# Side-chain replacements in a nanobody directed at a Fusarium RanBP2-type domain

The site on this Fusarium RanBP2-type domain-containing protein poses a mixed chemical problem. Its loops carry flexible, positively charged lysines and arginines, while its strands present leucine, valine, phenylalanine and glutamine. A binder must accommodate charged, polar and nonpolar groups within one footprint.

Target sequence: MIETYDKPPETILFWQCRQRLDTKTKCKYLNNKENMTCNGCKSKRGKGDVALDQYKRKIGVLQKVEGVVEYWEHLEPKDSIQEGGTGV

Starting nanobody: QVQLQESGGGLVQAGGSLRLSCAASGRSDDNYVMAWFRQTPGKEREFVAAIHVGIGQTLYADSVKGRLTISRGNAKNTVSLQMNVLKPDDTAVYYCAAGDGWYVNEFDYWGQGTQVTVSS

The two are predicted to dock like this:
């Protein structure tokens, strides 16, 4: 079960577009958090796009968009050294 | 299987310049990211700069912005790190890395590192 939230992780600064460009290639353009459209491929931010924080760590994945509402999975950064850590 | 080979490290006086290079082999496309990290003894590895090989988009750590420049090299699948106005604090082992995305913790391939020493 994937828990989702109706907002991106609060520490988001960037997102990487991962929308399909063709049958073999996905976009990988890195966008500032305030851009709702990818500057690389012009797709709206959508399912599969990845959120990054100021340390460029993967902190979330967009799971679905319903109307104007984005539903994000929030991830604990991998380079964090924590035992039994708590996520949001 | 990607293999990375760094070059260009060495000893340089403070205020000087140095150019590092990294060549990637074993990959035929350009839809990936190459990056530089650095590490001093007793500290965690620090992100320095990254570039998407095909697109040319760059990303820098705030601590190096304006002094260090990552660019694509003249040879295919090669990136360079131009280091200007070097400070003793820039002394470190510099690692080249390659990965499928921009995430600092998902670079799968690493070079052996090249030492940069900045003397005062």
């Amino acid at each position: 079960m994937i828990e989702t939230y109706d907002k991106p992780p609060e520490t988001i600064l960037f997102w990487q577009c991962r929308q399909r460009l063709d049958t073999k290639t996905k976009c990988k353009y890195l966008n500032n958090k305030e851009n709702m459209t990818c500057n690389g491929c012009k797709s709206k931010r959508g399912k599969g796009d990845v959120a990054l924080d100021q340390y460029k760590r993967k902190i979330g994945v967009l799971q679905k968009v319903e109307g104007v509402v984005e539903y994000w999975e929030h991830l604990e950064p991998k380079d964090s050294i924590q035992e039994g850590g708590t996520g949001v | 299987q990607v293999q990375l080979q760094e070059s260009g490290g060495g000893l340089v006086q403070a205020g000087g310049s140095l150019r590092l290079s990294c060549a990637a082999s074993g990959r035929s496309d350009d839809n990936y990211v190459m990056a530089w990290f650095r590490q001093t003894p007793g500290k965690e590895r620090e992100f320095v700069a990254a570039i998407h090989v095909g697109i040319g988009q760059t990303l820098y750590a705030d601590s190096v912005k304006g002094r260090l420049t990552i660019s694509r090299g003249n040879a295919k699948n090669t990136v360079s790190l131009q280091m200007n106005v070097l400070k003793p604090d820039d002394t470190a082992v510099y690692y080249c890395a390659a990965g499928d995305g921009w995430y600092v913790n998902e670079f799968d391939y690493w070079g052996q590192g090249t030492q940069v020493t900045v003397s005062s």

All structures are computed, and the effect of each replacement is inferred from the predicted interface rather than measured. Numbering is sequential along each chain, not by an antibody scheme. The starting nanobody, which contacts the target through all three binding loops (CDR1–3), is the first lead.

Variant 1. In Leu59→Tyr + Glu106→Trp, the CDR2 leucine originally rests against target Phe14, Leu30 and Lys56, while the CDR3 glutamate grazes target Lys58 and Lys78. The predicted interaction suffers greatly, and the lead is unchanged. No reliable binding geometry emerges, so crowding by either aromatic ring is only a conjecture.

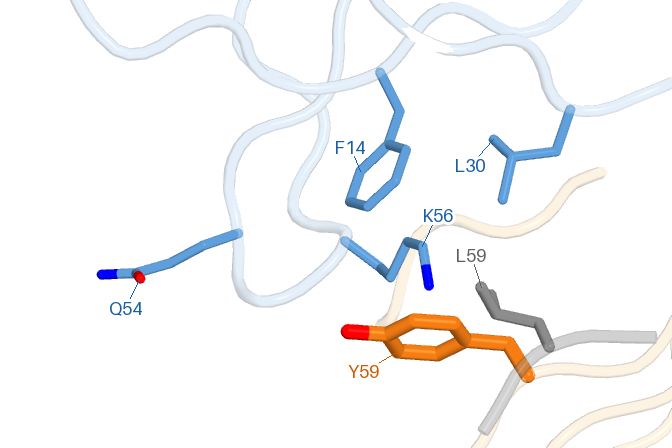
Leu59→Tyr is shown near target Phe14, Leu30 and Lys56, with the old side chain gray, the new one orange and target residues blue. Throughout, dashed lines are the polar contacts of just the one model drawn; a bond that most other predictions lack is treated as absent in the text.

Variant 2. Ile55→Val + Val104→Ser alters a CDR2 contact with target Tyr29 and a CDR3 valine that lies against target Lys56 and Arg57, hydrogen-bonding backbone to backbone with Lys56. According to the structural model, the pair sharply decreases binding, and it is dropped. The complex cannot be placed confidently. Serine favors an extended backbone less than valine does and might weaken that pairing.

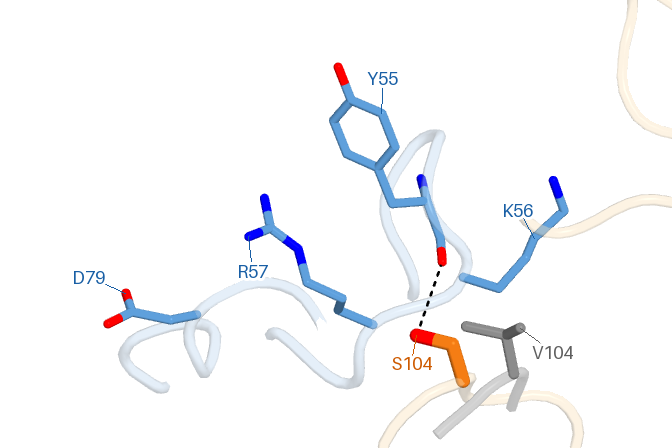
Val104→Ser is shown beside target Tyr55, Lys56 and Arg57.

Variant 3. Asp100→Glu + Tyr103→Phe changes two CDR3 residues. The aspartate forms a salt bridge and a backbone hydrogen bond with target Lys28, and the tyrosine contacts target Gln16, Val50, Leu52 and Lys58. One would expect this variant to bind more weakly than the current lead, which stays. Without a dependable structure, the longer acid and the missing hydroxyl are equally plausible causes.

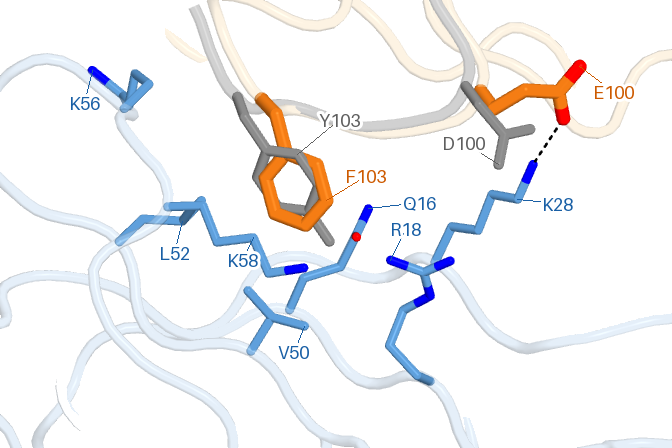
Asp100→Glu + Tyr103→Phe is shown with target Gln16, Lys28, Val50, Leu52 and Lys58.

Variant 4. Val104→Ile enlarges the residue paired with target Lys56. This is flagged as a possible affinity gain and becomes the current lead. Isoleucine keeps its Lys56 contacts but leaves target Arg57. The nanobody shifts, loosening Leu59's contacts and adding hydrogen bonds from Asn31, Tyr103 and Asn105 to target Lys26, Gln16 and Lys78, respectively. The benefit may come from this repositioning.

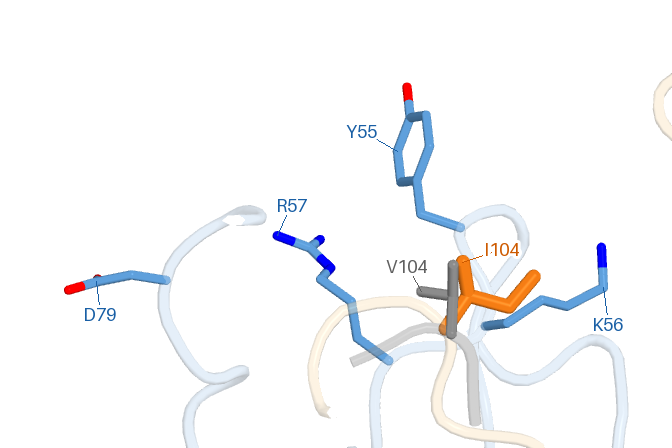
Val104→Ile is shown beside target Tyr55, Lys56 and Arg57.

Variant 5. Gly101→Glu + Ile104→Val adds a side chain where CDR3 only brushes target Gln16, and restores the valine beside target Lys56. Grafting both onto the current lead improves its predicted grip, and both are carried forward. Glu101 hydrogen-bonds to Gln16 and forms a salt bridge with target Arg18, while another shift removes the hydrogen bonds gained by Tyr103 and Asn105. Glu101 is now the only difference from the start, so its charge pairing probably explains the advance.

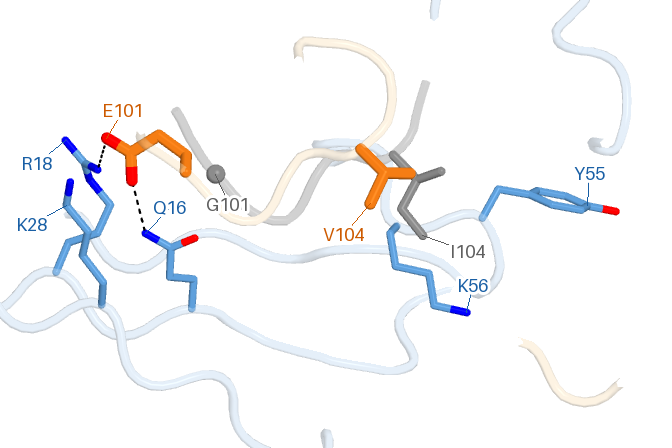
Gly101→Glu + Ile104→Val is shown with target Gln16, Arg18 and Lys56.

Variant 6. Asn31→Ser + Asp100→Gln affects CDR1 and CDR3 residues that both hydrogen-bond to target Lys28 through backbone, with Asn31 also resting against it. The modelled complex seems far more loosely bound, and neither replacement is kept. No trustworthy arrangement is obtained. Disruption around Lys28 is plausible but cannot be assigned to either change.

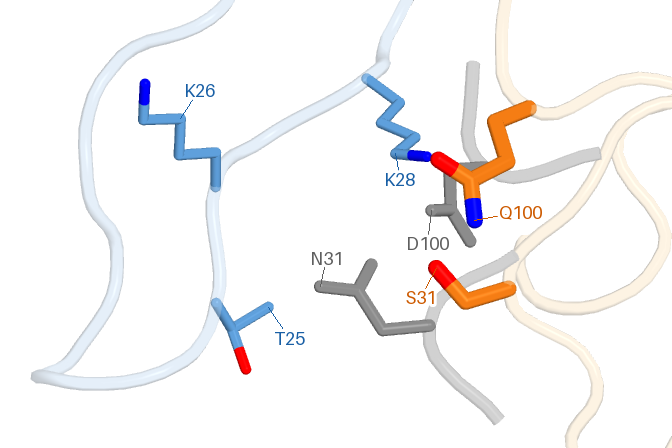
Asn31→Ser + Asp100→Gln is shown near target Thr25, Lys26 and Lys28.

Variant 7. Ile55→Arg + Asn105→Asp places charges at residues touching target Tyr29 and Arg57, respectively. The computed interaction suffers heavily, and the lead stands. The binding geometry is unresolved. Arginine may be repelled by this basic surface, or aspartate may disturb CDR3.

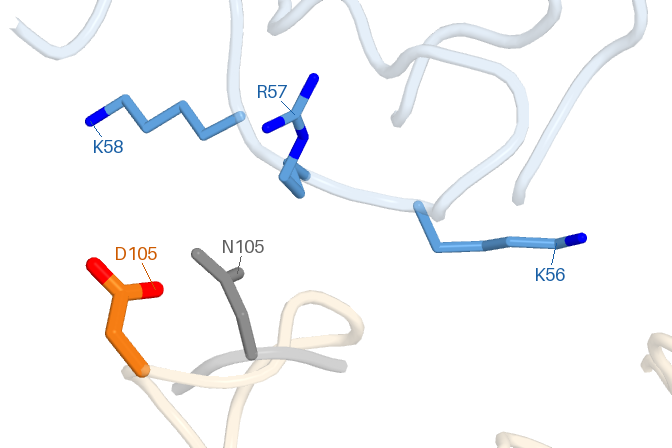
Asn105→Asp is shown near target Lys56, Arg57 and Lys58, with the variant laid onto the earlier design's pose.

Variant 8. Leu59→Phe + Asn105→Thr modifies the leucine against target Phe14, Leu30 and Lys56 and the asparagine against target Arg57. The model indicates a large decrease in binding, so the pair is discarded. Phe59 retains the leucine's partners, but the nanobody moves, Thr105 meets target Ser80, and Val104 loses both its backbone bond and its packing with Lys56. That broken pairing is a likely cause, whichever replacement triggers it.

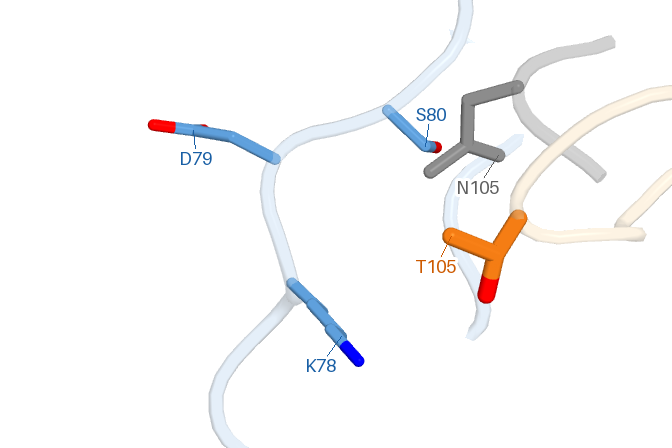
Asn105→Thr is shown near target Lys78, Asp79 and Ser80, with the old binder laid onto the new pose.

Variant 9. Asn31→Asp + Leu59→Asp introduces acids at the residue against target Lys28 and the residue against target Phe14, Leu30 and Lys56. Tighter binding is expected, and this becomes the current lead. Asp31 forms a salt bridge with Lys28, and Asp59 forms one with Lys56 while giving up Phe14. Binder His52 also reaches Lys28, and Asn105 again bonds to the target Lys78 backbone. Charge complementarity probably helps, although the two acids' contributions are not separated.

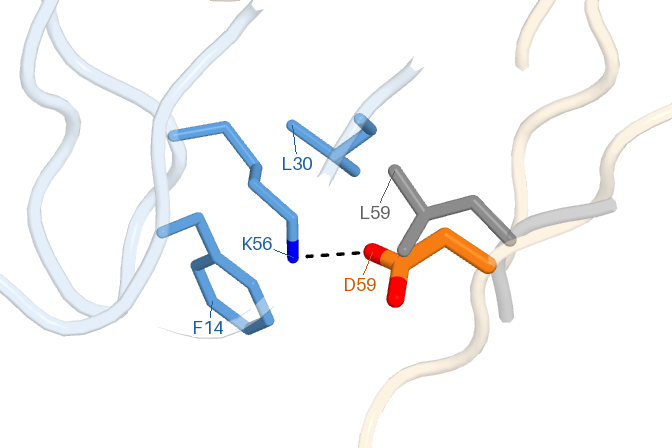
Leu59→Asp is shown with target Phe14, Leu30 and Lys56.

Variant 10. Asp100→Asn neutralizes a residue whose only remaining contact is a backbone hydrogen bond to target Lys28. The prediction flags probably no change in affinity, and Asp100 stays. The bond persists, and framework Phe37 picks up target Ile81. The charge appears dispensable here, perhaps because Asp31 already pairs with the lysine.

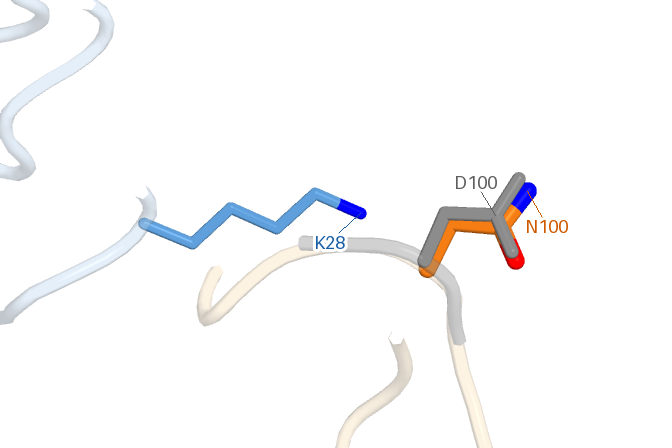
Asp100→Asn is shown beside target Lys28.

Variant 11. Tyr103→Trp + Asp108→Ser changes the ring contacting target Gln16, Val50, Leu52 and Lys58, together with a CDR3 acid that has no stable partner. Adding both strengthens the modelled grip and gives a new lead. Trp103 trades Gln16 for target Arg57, and Ser108 skims target Gln82. Glu106 gains a salt bridge with target Lys78, while Val104 loses its packing on target Lys56. The broader ring may better cover the nonpolar patch and the neighboring basic side chains' carbon stems, but it is not tested alone.

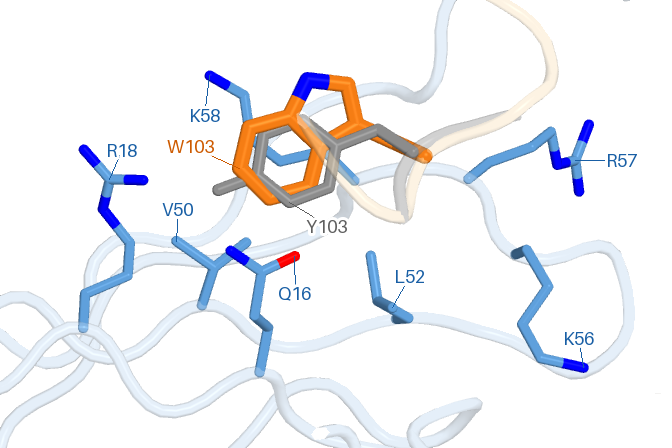
Tyr103→Trp is shown among target Gln16, Val50, Leu52, Arg57 and Lys58.

Variant 12. Glu106→Met removes the acid that lies against target Lys78 and pairs with its charge. The predicted complex seems much more loosely bound, so Glu106 is retained. Methionine finds no lasting partner, and the nanobody shifts. This single replacement suggests that the glutamate helps anchor CDR3 in a way an uncharged chain of similar length cannot.

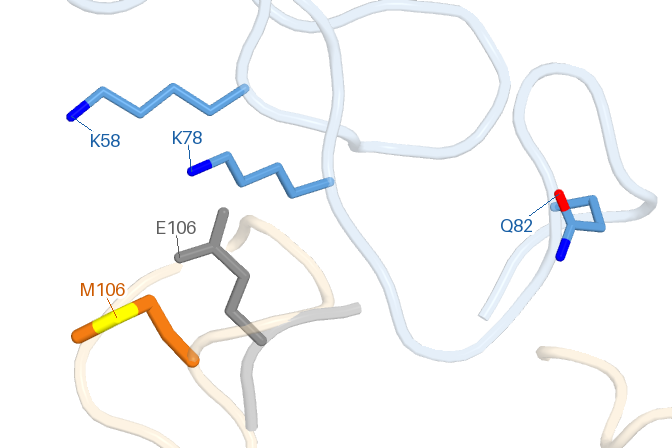
Glu106→Met is shown near target Lys58, Lys78 and Gln82.

Variant 13. Ile55→Asp + Glu101→Leu alters the isoleucine against target Lys28 and Tyr29, and the glutamate that bonds to target Gln16 and now bridges both Arg18 and Lys28. The predicted interaction deteriorates severely, leaving the lead in place. No credible complex results. Leucine cannot make the glutamate's polar contacts, a likely cost, though Asp55 may also contribute.

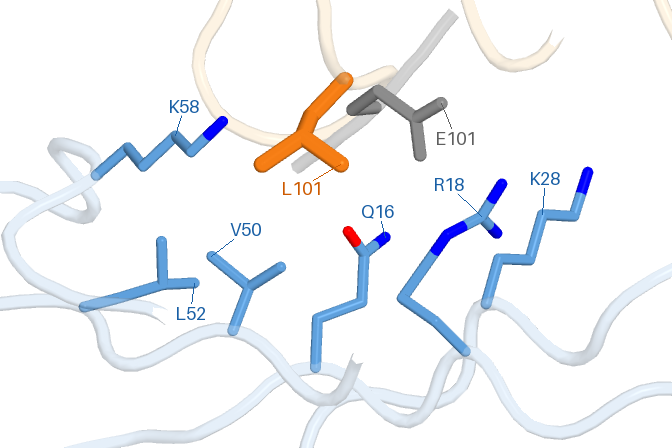
Glu101→Leu is shown with target Gln16, Arg18 and Lys28.

Variant 14. Asp59→Asn + Glu101→Asp neutralizes the acid paired with target Lys56 and shortens the one engaging target Gln16, Arg18 and Lys28. According to the model, binding increases, and both replacements enter the lead. Asn59 hydrogen-bonds to Lys56, and Asp101 keeps all of the glutamate's interactions. Framework Phe47 and Val104 now pack against Lys56, and Trp103 regains Gln16. The shorter acid may allow a closer fit, and position 59 evidently does not require a charge.

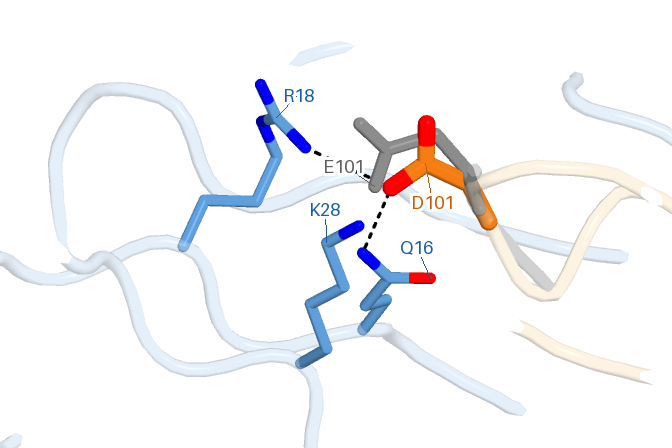
Glu101→Asp is shown with target Gln16, Arg18 and Lys28.

Variant 15. Ile55→Gly deletes the side chain touching target Lys28 and Tyr29. One would expect about the same affinity as the current lead, which keeps Ile55. Glycine makes no persistent contact, implying that this packing contributes little.

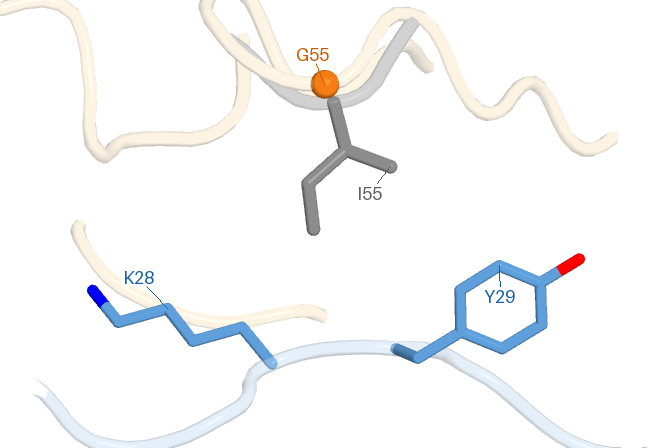
Ile55→Gly is shown beside target Lys28 and Tyr29.

Variant 16. Ile55→Leu + Asp101→Thr reshapes that same side chain and replaces the acid held by target Gln16, Arg18 and Lys28. A large possible affinity loss is flagged, and the lead is unchanged. Leu55 touches only Tyr29, Thr101 scarcely reaches Gln16 and Arg18, and Trp103 and Asn105 disengage from target Arg57. Since position 55 tolerates glycine, the lost salt bridges at 101 are the likelier cause.

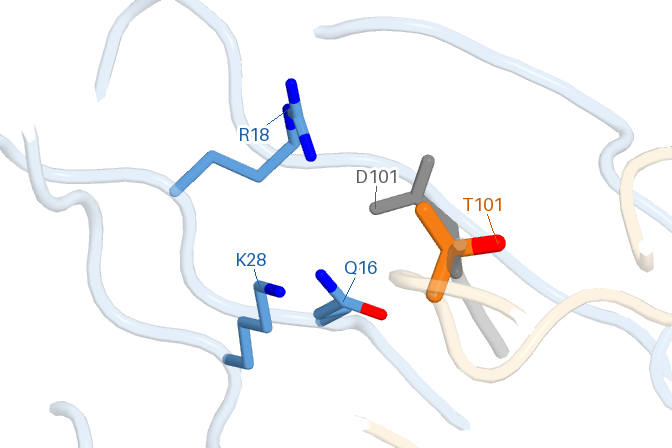
Asp101→Thr is shown with target Gln16, Arg18 and Lys28.

The best design overall is variant 14, which carries Asn31→Asp + Leu59→Asn + Gly101→Asp + Tyr103→Trp + Asp108→Ser. Its interface is modelled confidently, and its predicted binding is far better than that of the start.

Final nanobody: QVQLQESGGGLVQAGGSLRLSCAASGRSDDDYVMAWFRQTPGKEREFVAAIHVGIGQTNYADSVKGRLTISRGNAKNTVSLQMNVLKPDDTAVYYCAAGDDWWVNEFSYWGQGTQVTVSS

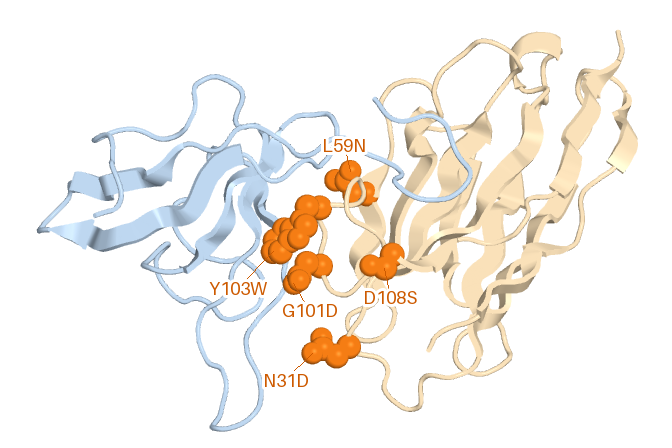
The final complex is shown with the target pale blue, the binder pale orange and side chains that differ from the start as orange spheres.

For this target, the predictions favor well-placed acids around an aromatic CDR3 center. Binder position 101 prefers an acid that reaches target Gln16, Arg18 and Lys28, supported by Asp31 at Lys28 and Glu106 near target Lys78. Trp103 covers target Val50 and Leu52, and position 104 suits valine or isoleucine with its backbone paired to target Lys56. A compact polar residue at 59 also engages Lys56. Trp102 and Gln57 both contact target Leu30 but are never varied, whereas the side chain at 55 and the charge at 100 appear optional.

The predictions disfavor removing the acid at 106 or 101. Aromatics at 59, longer residues at 100, arginine at 55, serine at 104 and replacements of Asn105 also warrant caution, although each is seen only alongside another change.